# Editing an antibody against a STAS/SEC14 domain-containing protein

The surface this antibody covers is made of helices and loops, with nonpolar patches lying among charged side chains. It belongs to a STAS/SEC14 domain-containing protein from the Terrabacteria group.

Target: MTTVQFKTDNSVELELLQKINQALPEELQQQYNDLSAKMRSQTITPEEHQDLLTLIDIVEQADGDRLQHLIQLSQLRNISLAELMKQLQIHPQLVYV

Starting antibody Fv: VH: EVQLQQSGAELVRPGASVKLSCTASGFFLISYYMHWVKQRPEQGLEWIGRIDPEDGETEYDPSFQGKATITADTSSNTAYLELSSLTSEDTAVYYCTRSGRTFLRTLDYWGQGTSVTVSS VL: DIQMTQSPASLSASVGETVTITCRASGNIDGWLAWYQQKQGKSPQLLVYNAQFLRDGVPSRFSGSGSGTQYSLKINSLQPEDFGSYYCQHADSNLRFTFGGGTKLEVK

A model of the two together, with the target as the first chain:
Amino acid sequence: MTTVQFKTDNSVELELLQKINQALPEELQQQYNDLSAKMRSQTITPEEHQDLLTLIDIVEQADGDRLQHLIQLSQLRNISLAELMKQLQIHPQLVYV
Amino acid sequence: EVQLQQSGAELVRPGASVKLSCTASGFFLISYYMHWVKQRPEQGLEWIGRIDPEDGETEYDPSFQGKATITADTSSNTAYLELSSLTSEDTAVYYCTRSGRTFLRTLDYWGQGTSVTVSS
Amino acid sequence: DIQMTQSPASLSASVGETVTITCRASGNIDGWLAWYQQKQGKSPQLLVYNAQFLRDGVPSRFSGSGSGTQYSLKINSLQPEDFGSYYCQHADSNLRFTFGGGTKLEVK
């Protein structure tokens, strides 16, 4: 067994799993919830409104990136995306409603 | 890039059923609510219903209860609209669109629409 | 159930004019209102959310306002690309959506 072959196979899957499991910071979720409440109550300032749009972009980009990694891992494991998501217990990370 | 790609035009007979598809790219279907909207020729927009792809929970406008069935398949990142017992009143363009799990309650990205023509 | 009454149903205007489209709800909707633009043969596009906030990329000549049951979309200094149909939309906390009847904005 060579370290190169083991590292290549294991490190690709491990890297994908780490990226898939990377959570959004709890502070970001709280800031998003707070800004959304301010928008709903019409007390949001123009600066806070721009902050909310920036958070939405960050959250949506992270969702798209996570999907890309899940597709890559499903191909590596030769299983469907739905089966992989079930195995990993994938749930939305982007928002509390 | 967020995109919703809908299935092609349908020409169907009265009384038949049709199943339309809407495939998402650039985002995780399970992270959003998926909606269907009807637009008859030269008419306004009518909300049909929506699904939460995470658990399959649906809501429908009362006028589409029994007419429309919305489903989602997270493995193919695709939402579906099935229309049953078709009549001429079902001739329309059908849009799929998404809403976030946010308090914005808006439809921010739309598919290109699927034309359904019900003819005798 | 909340009903949305949109007026006028159609409107003719010239480039450079200012127009206002209104949407009235049958009950208080607390600013849970969005505006959409639909150009002929195209899908609708979100313009305004939560009554007054422009989606990124929407020109500042568009403005939304209102509260309670009365809401408006104003377009200052109309441009050729602004002609088309406009819809207001409400959604409740269960994400049951309702559209207004629409306003067709035509070039005079």

Structures and outcomes alike come from computer prediction, with nothing measured in a lab. Numbering runs sequentially along each chain. The baseline is the best design so far, initially the starting antibody.

## Heavy-chain R98N and light-chain L54H

Heavy-chain R98 in CDR-H3 forms a salt bridge with target E60. Light-chain L54 in CDR-L2 has no stable contact. True or false: mutant and baseline are predicted to bind about equally?

Result: False; predicted binding is weaker, and the baseline stays. No reliable pose emerges. Losing the salt bridge is a plausible cause, though neither edit is tested alone.

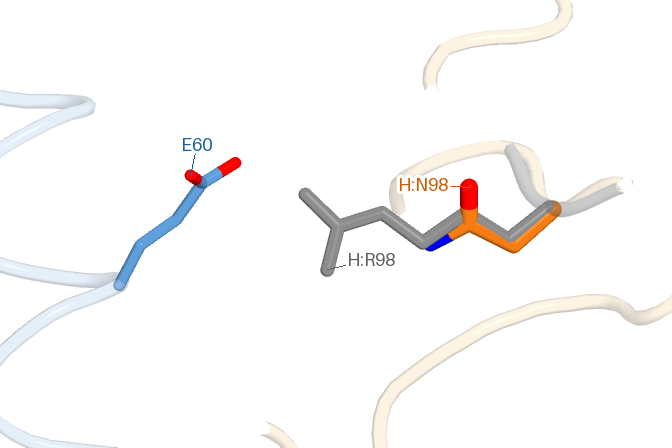
Heavy-chain R98N overlaid on the earlier pose near target E60, with the old side chain gray, the new orange and the target blue. In every panel, a dashed line is a polar contact in that particular model; a bond that most other predictions lack is treated as absent in the text.

## Heavy-chain S31G and E54F

Heavy-chain S31 in CDR-H1 hydrogen-bonds to target D63. Heavy-chain E54 in CDR-H2 hydrogen-bonds to target H91 and touches P92. Do these edits raise predicted binding?

Result: They do, and both join the baseline. The pose shifts: glycine grazes target P92, phenylalanine meets M85, H91 and P92, and heavy-chain I30 gains target L81 and A82. A ring probably suits this largely nonpolar patch better than a carboxylate, but glycine may also contribute.

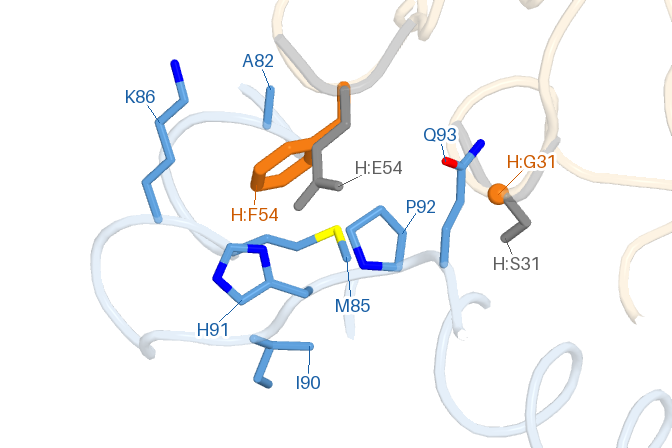
Heavy-chain S31G and E54F near target M85, H91 and P92, with the old binder overlaid on the new pose.

## Heavy-chain F28Y and G31D

In CDR-H1, heavy-chain F28 rests against target L67, Q68 and I71, while heavy-chain G31 grazes P92. Is the mutant predicted to be affinity-enhancing, affinity-reducing or neutral?

Result: Strongly affinity-reducing in the prediction, so both edits are dropped. The pose is uncertain. The added hydroxyl may be awkward, or aspartate may not fit where glycine does.

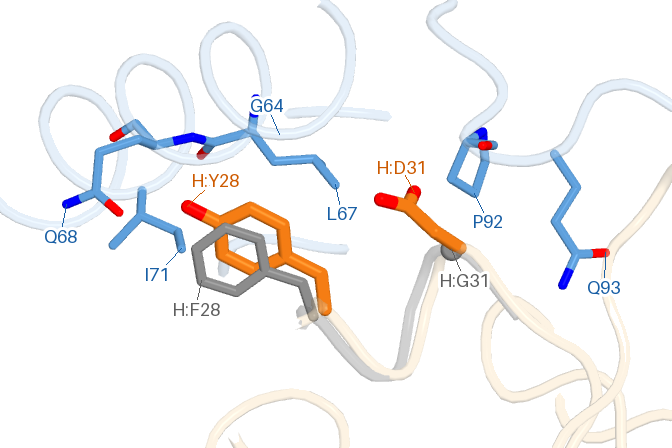
Heavy-chain F28Y and G31D overlaid on the earlier pose near target L67, I71 and P92.

## Heavy-chain I30L and light-chain D30Y

Heavy-chain I30 in CDR-H1 touches target L81 and A82. Light-chain D30 in CDR-L1 makes a backbone hydrogen bond with target Q42. True or false: predicted binding stays about level?

Result: False; predicted binding falls sharply, and the baseline stands. There is no dependable pose. The nonpolar patch may prefer isoleucine's branching, or tyrosine may crowd the light-chain loop.

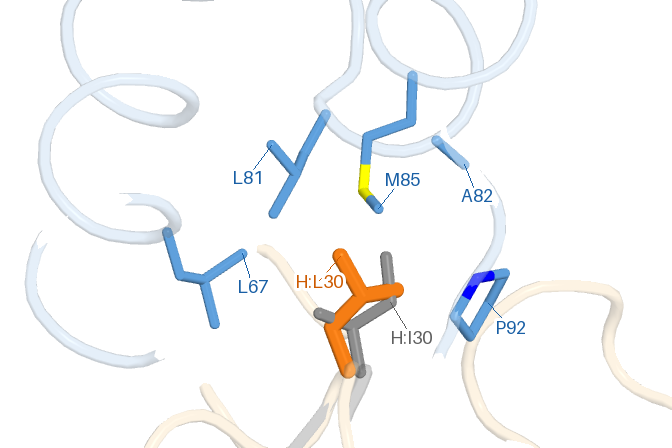
Heavy-chain I30L near target L67, L81, A82 and M85.

## Light-chain D30N and G31R

Both CDR-L1 positions face target Q42: light-chain D30 through its backbone hydrogen bond, G31 through a glancing contact. Do the edits raise modelled binding?

Result: They do, and both are carried forward. Asparagine keeps the bond, and arginine lies against target Q42. The longer side chain or the loop's more positive charge could explain the gain.

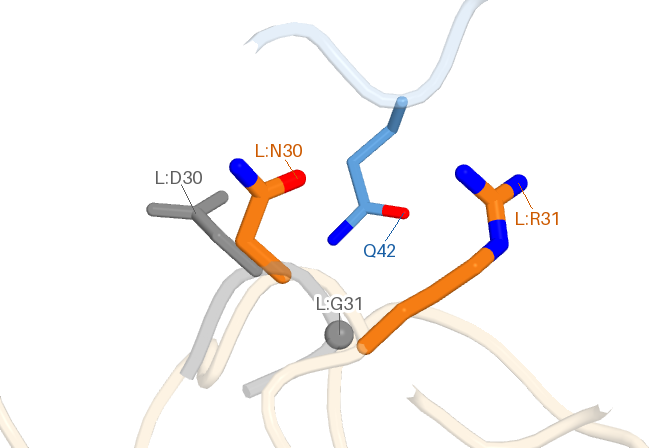
Light-chain D30N and G31R beside target Q42.

## Heavy-chain F103Y and light-chain N50F

Heavy-chain F103 in CDR-H3 contacts target M39, L53 and I56. Light-chain N50 in CDR-L2 also touches M39. Is predicted affinity enhanced, reduced or unchanged?

Result: Predicted affinity is greatly reduced, and neither edit stays. The antibody cannot be placed reliably. Burying a hydroxyl among nonpolar residues may be costly, as may extra bulk beside target M39.

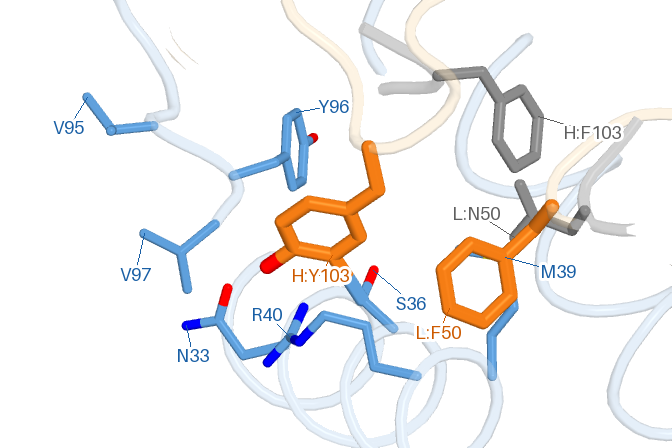
Heavy-chain F103Y and light-chain N50F near target S36, M39 and V97.

## Heavy-chain Y33R and light-chain Y49E

Heavy-chain Y33 in CDR-H1 has no consistent partner. Light-chain Y49, a framework residue, hydrogen-bonds to target H49. True or false: computed binding matches the baseline's?

Result: True, roughly, and the baseline is kept. Arginine hydrogen-bonds to target Q93, and glutamate bonds to and touches H49. Heavy-chain F54 loses target H91, so gains and losses may cancel.

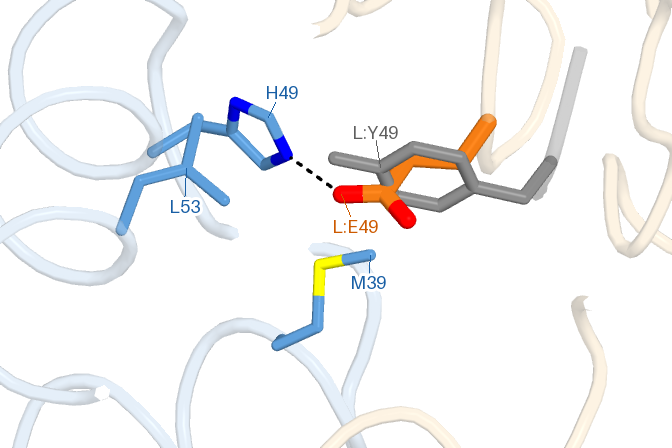
Light-chain Y49E near target M39, H49 and L53.

## Heavy-chain F28Y and F54Y

Heavy-chain F28 contacts target L67, Q68 and I71, while heavy-chain F54 covers M85, K86, H91 and P92. Does adding a hydroxyl to each ring raise predicted binding?

Result: It doesn't; predicted binding is flat, and the baseline stays. Heavy-chain Y28 retains target L67 and I71, while Y54 retains target H91 and P92 and hydrogen-bonds to H91. Tolerance of F28Y here suggests that G31D was the trouble in their earlier pairing.

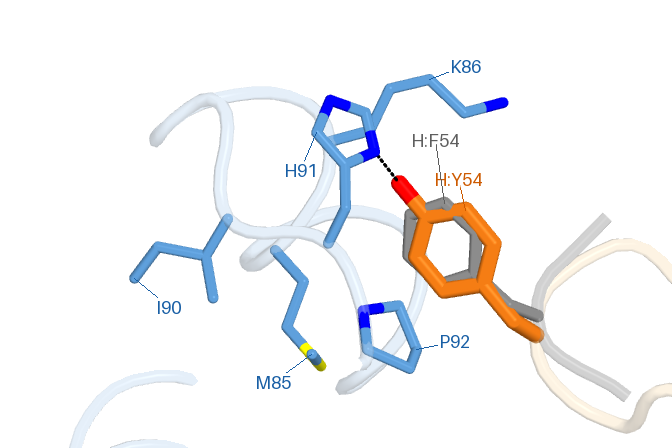
Heavy-chain F54Y near target M85, H91 and P92.

## Heavy-chain F28G and light-chain R31K

Heavy-chain F28 lies on the target helix bearing L67, Q68 and I71. Light-chain R31 touches target Q42. Is the expected effect affinity-enhancing, affinity-reducing or neutral?

Result: Expected affinity drops steeply, and the mutant is set aside. No trustworthy pose remains. Since lysine preserves the positive charge, removing the ring is the likelier cause.

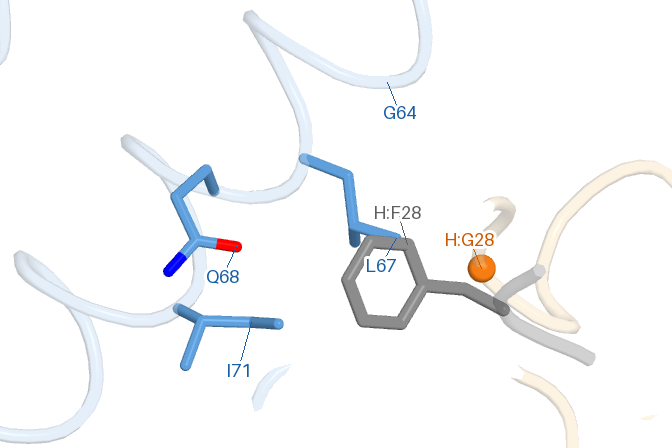
Heavy-chain F28G near target L67, Q68 and I71.

## Heavy-chain Y32H and light-chain N50K

Heavy-chain Y32 in CDR-H1 just brushes target E60, and light-chain N50 touches M39. True or false: mutant and baseline have similar predicted affinity?

Result: True, and the baseline is unchanged. Histidine finds no lasting contact, while lysine keeps target M39. Its flexibility may let it fit where a rigid ring would not.

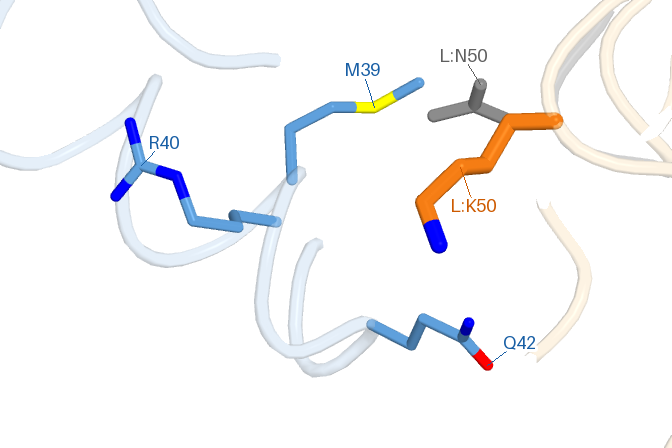
Light-chain N50K near target M39, R40 and Q42.

## Heavy-chain Y32L and light-chain N50W

The same positions, beside target E60 and M39 respectively, now take leucine and tryptophan. Does this raise computed binding?

Result: It doesn't; computed binding is far lower, and both edits are discarded. The pose is unresolved. Together with the light-chain N50F mutant, this suggests crowding near target M39, although each ring arrives with another edit.

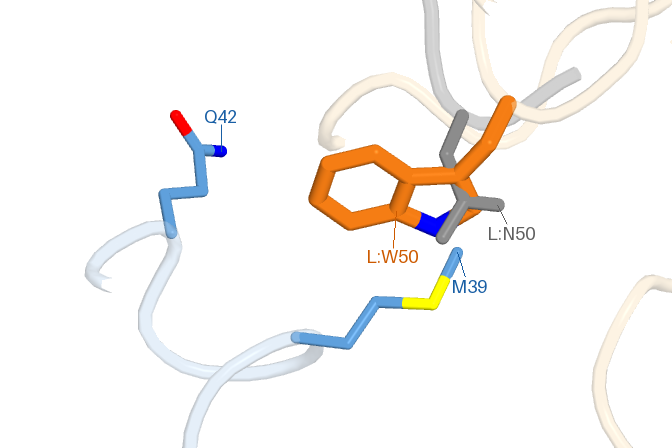
Light-chain N50W near target M39 and Q42.

## Heavy-chain G31D and F54I

Heavy-chain G31 grazes target P92, and heavy-chain F54 spans M85, K86, H91 and P92. Is modelled affinity enhanced, reduced or unchanged?

Result: Modelled affinity is much reduced, and the baseline holds. No convincing pose appears. G31D again accompanies a large loss, but isoleucine may also be a poor substitute for a flat ring.

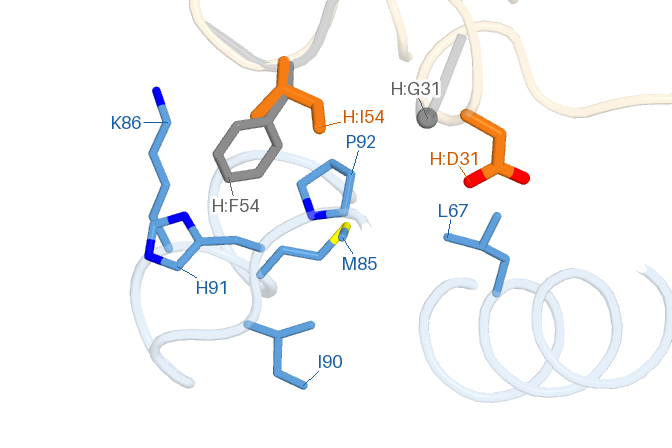
Heavy-chain G31D and F54I overlaid on the earlier pose near target M85, H91 and P92.

## Heavy-chain F54V and light-chain Y49R

Valine replaces the heavy-chain ring beside target M85 and P92. Arginine replaces the light-chain tyrosine bonded to target H49. True or false: predicted binding is about the same?

Result: False; predicted binding is far weaker, and neither edit is kept. Placement is unreliable. Valine may be too small for its patch, or arginine may sit poorly beside the histidine.

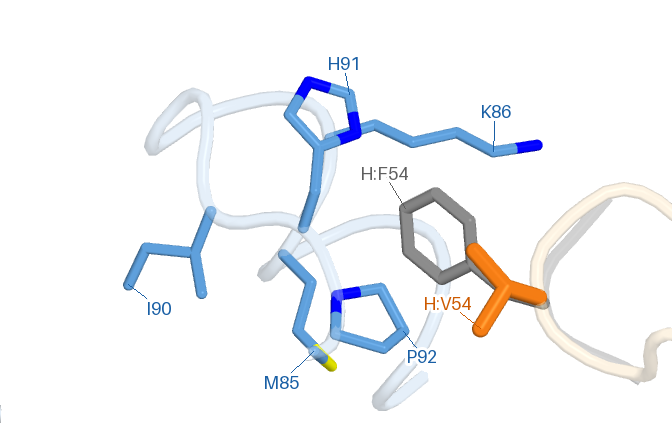
Heavy-chain F54V overlaid on the earlier pose near target M85, H91 and P92.

## Light-chain N50D and F53V

In CDR-L2, light-chain N50 touches target M39, and light-chain F53 touches both M39 and H49. Do these edits raise expected binding?

Result: They don't; expected binding falls, and the baseline remains. Aspartate keeps target M39, but valine reaches only H49. Reduced cover over the methionine, or a negative charge beside it, may be responsible.

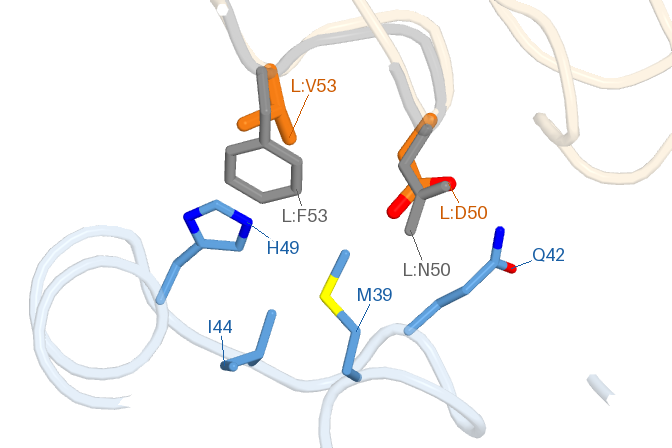
Light-chain N50D and F53V near target M39, I44 and H49.

## Heavy-chain D52L

Heavy-chain D52 in CDR-H2 makes no persistent contact with the target. Is this edit predicted to be affinity-enhancing, affinity-reducing or neutral?

Result: Strongly affinity-enhancing in the prediction, and the mutant becomes the baseline. Leucine settles against target L94. As the only edit, it earns the credit, probably because it replaces a charge with a hydrophobic partner for that side chain.

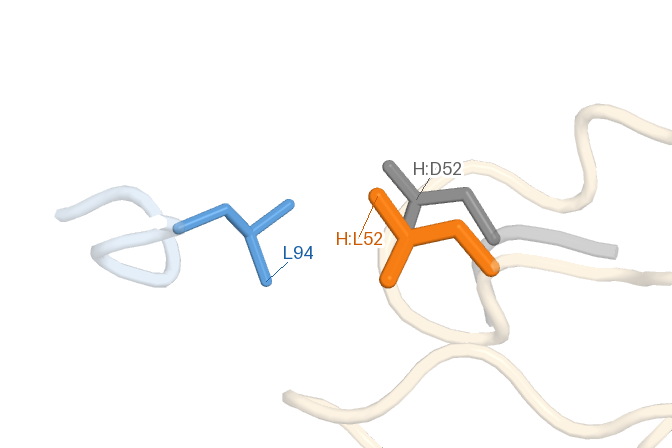
Heavy-chain D52L beside target L94.

## Heavy-chain Y33D and F54Y

Heavy-chain Y33 now touches target L94, while heavy-chain F54 still covers M85, K86, H91 and P92. True or false: modelled binding holds steady?

Result: False; modelled binding weakens, and both edits are dropped. The new tyrosine hydrogen-bonds to target H91 and the I90 backbone, but heavy-chain positions 33 and 52 both lose target L94. With F54Y tolerated earlier, Y33D is the likelier cause.

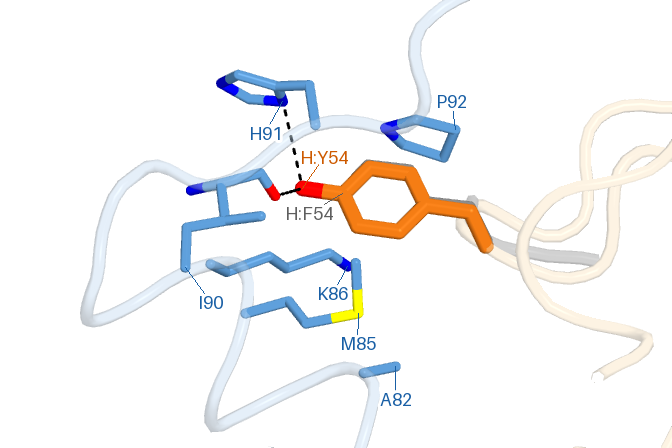
Heavy-chain F54Y near target M85, I90, H91 and P92.

## Heavy-chain Y33F and R101M

Heavy-chain Y33 contacts target L94. Heavy-chain R101 in CDR-H3 forms a salt bridge with target D63 and hydrogen-bonds to the Q93 and V95 backbones. Do the edits raise predicted binding?

Result: They don't; predicted binding drops sharply, and the baseline stays. Methionine touches target E60 and D63 without those bonds, and phenylalanine loses L94. Removing arginine's polar network probably matters, though Y33F may contribute.

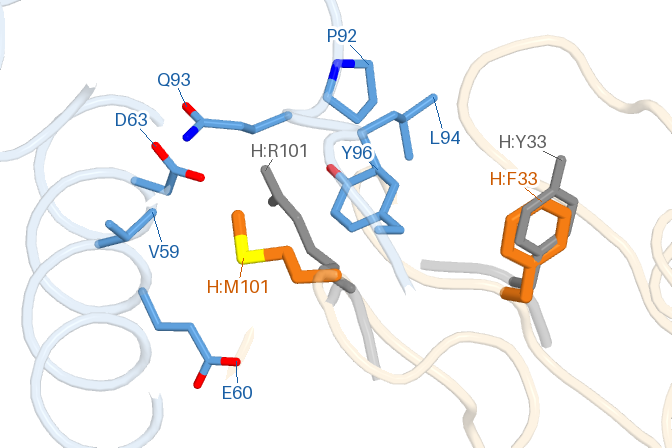
Heavy-chain Y33F and R101M near target E60, D63, Q93 and L94.

## The final design

The best design carries heavy-chain S31G, D52L and E54F with light-chain D30N and G31R. Its interface is confidently modelled, and its predicted binding is far better than the starting antibody's.

Final sequence: VH: EVQLQQSGAELVRPGASVKLSCTASGFFLIGYYMHWVKQRPEQGLEWIGRILPFDGETEYDPSFQGKATITADTSSNTAYLELSSLTSEDTAVYYCTRSGRTFLRTLDYWGQGTSVTVSS VL: DIQMTQSPASLSASVGETVTITCRASGNINRWLAWYQQKQGKSPQLLVYNAQFLRDGVPSRFSGSGSGTQYSLKINSLQPEDFGSYYCQHADSNLRFTFGGGTKLEVK

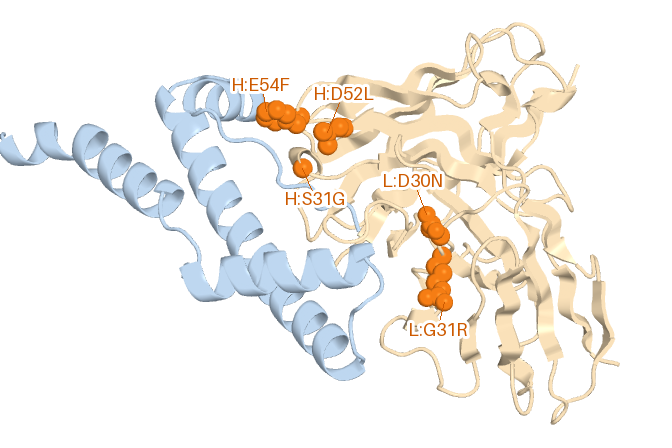
The final complex, with the target pale blue, the antibody pale orange and side chains that differ from the start as orange spheres.

## What this target wants from a binder

The predictions favor nonpolar cover from the heavy chain: a ring at 28 against target L67 and I71, isoleucine at 30 against L81 and A82, and a ring at 54 against H91 and P92. The clearest evidence supports heavy-chain L52, which joins Y33 in covering target L94.

They also favor keeping CDR-H3 intact. Heavy-chain R101 pairs with target D63, heavy-chain R101 and T102 bond backbone to backbone with target V95 and V97, and heavy-chain F103 and L104 add nonpolar contact. Light-chain N30 and R31 suit target Q42, while light-chain N50 and F53 suit target M39.

The cautions come from paired edits and are less certain. The predictions favor avoiding aspartate at heavy-chain 31 or 33, bulky rings at light-chain 50, loss of the rings at heavy-chain 28 and 54, and loss of the arginines at heavy-chain 98 and 101.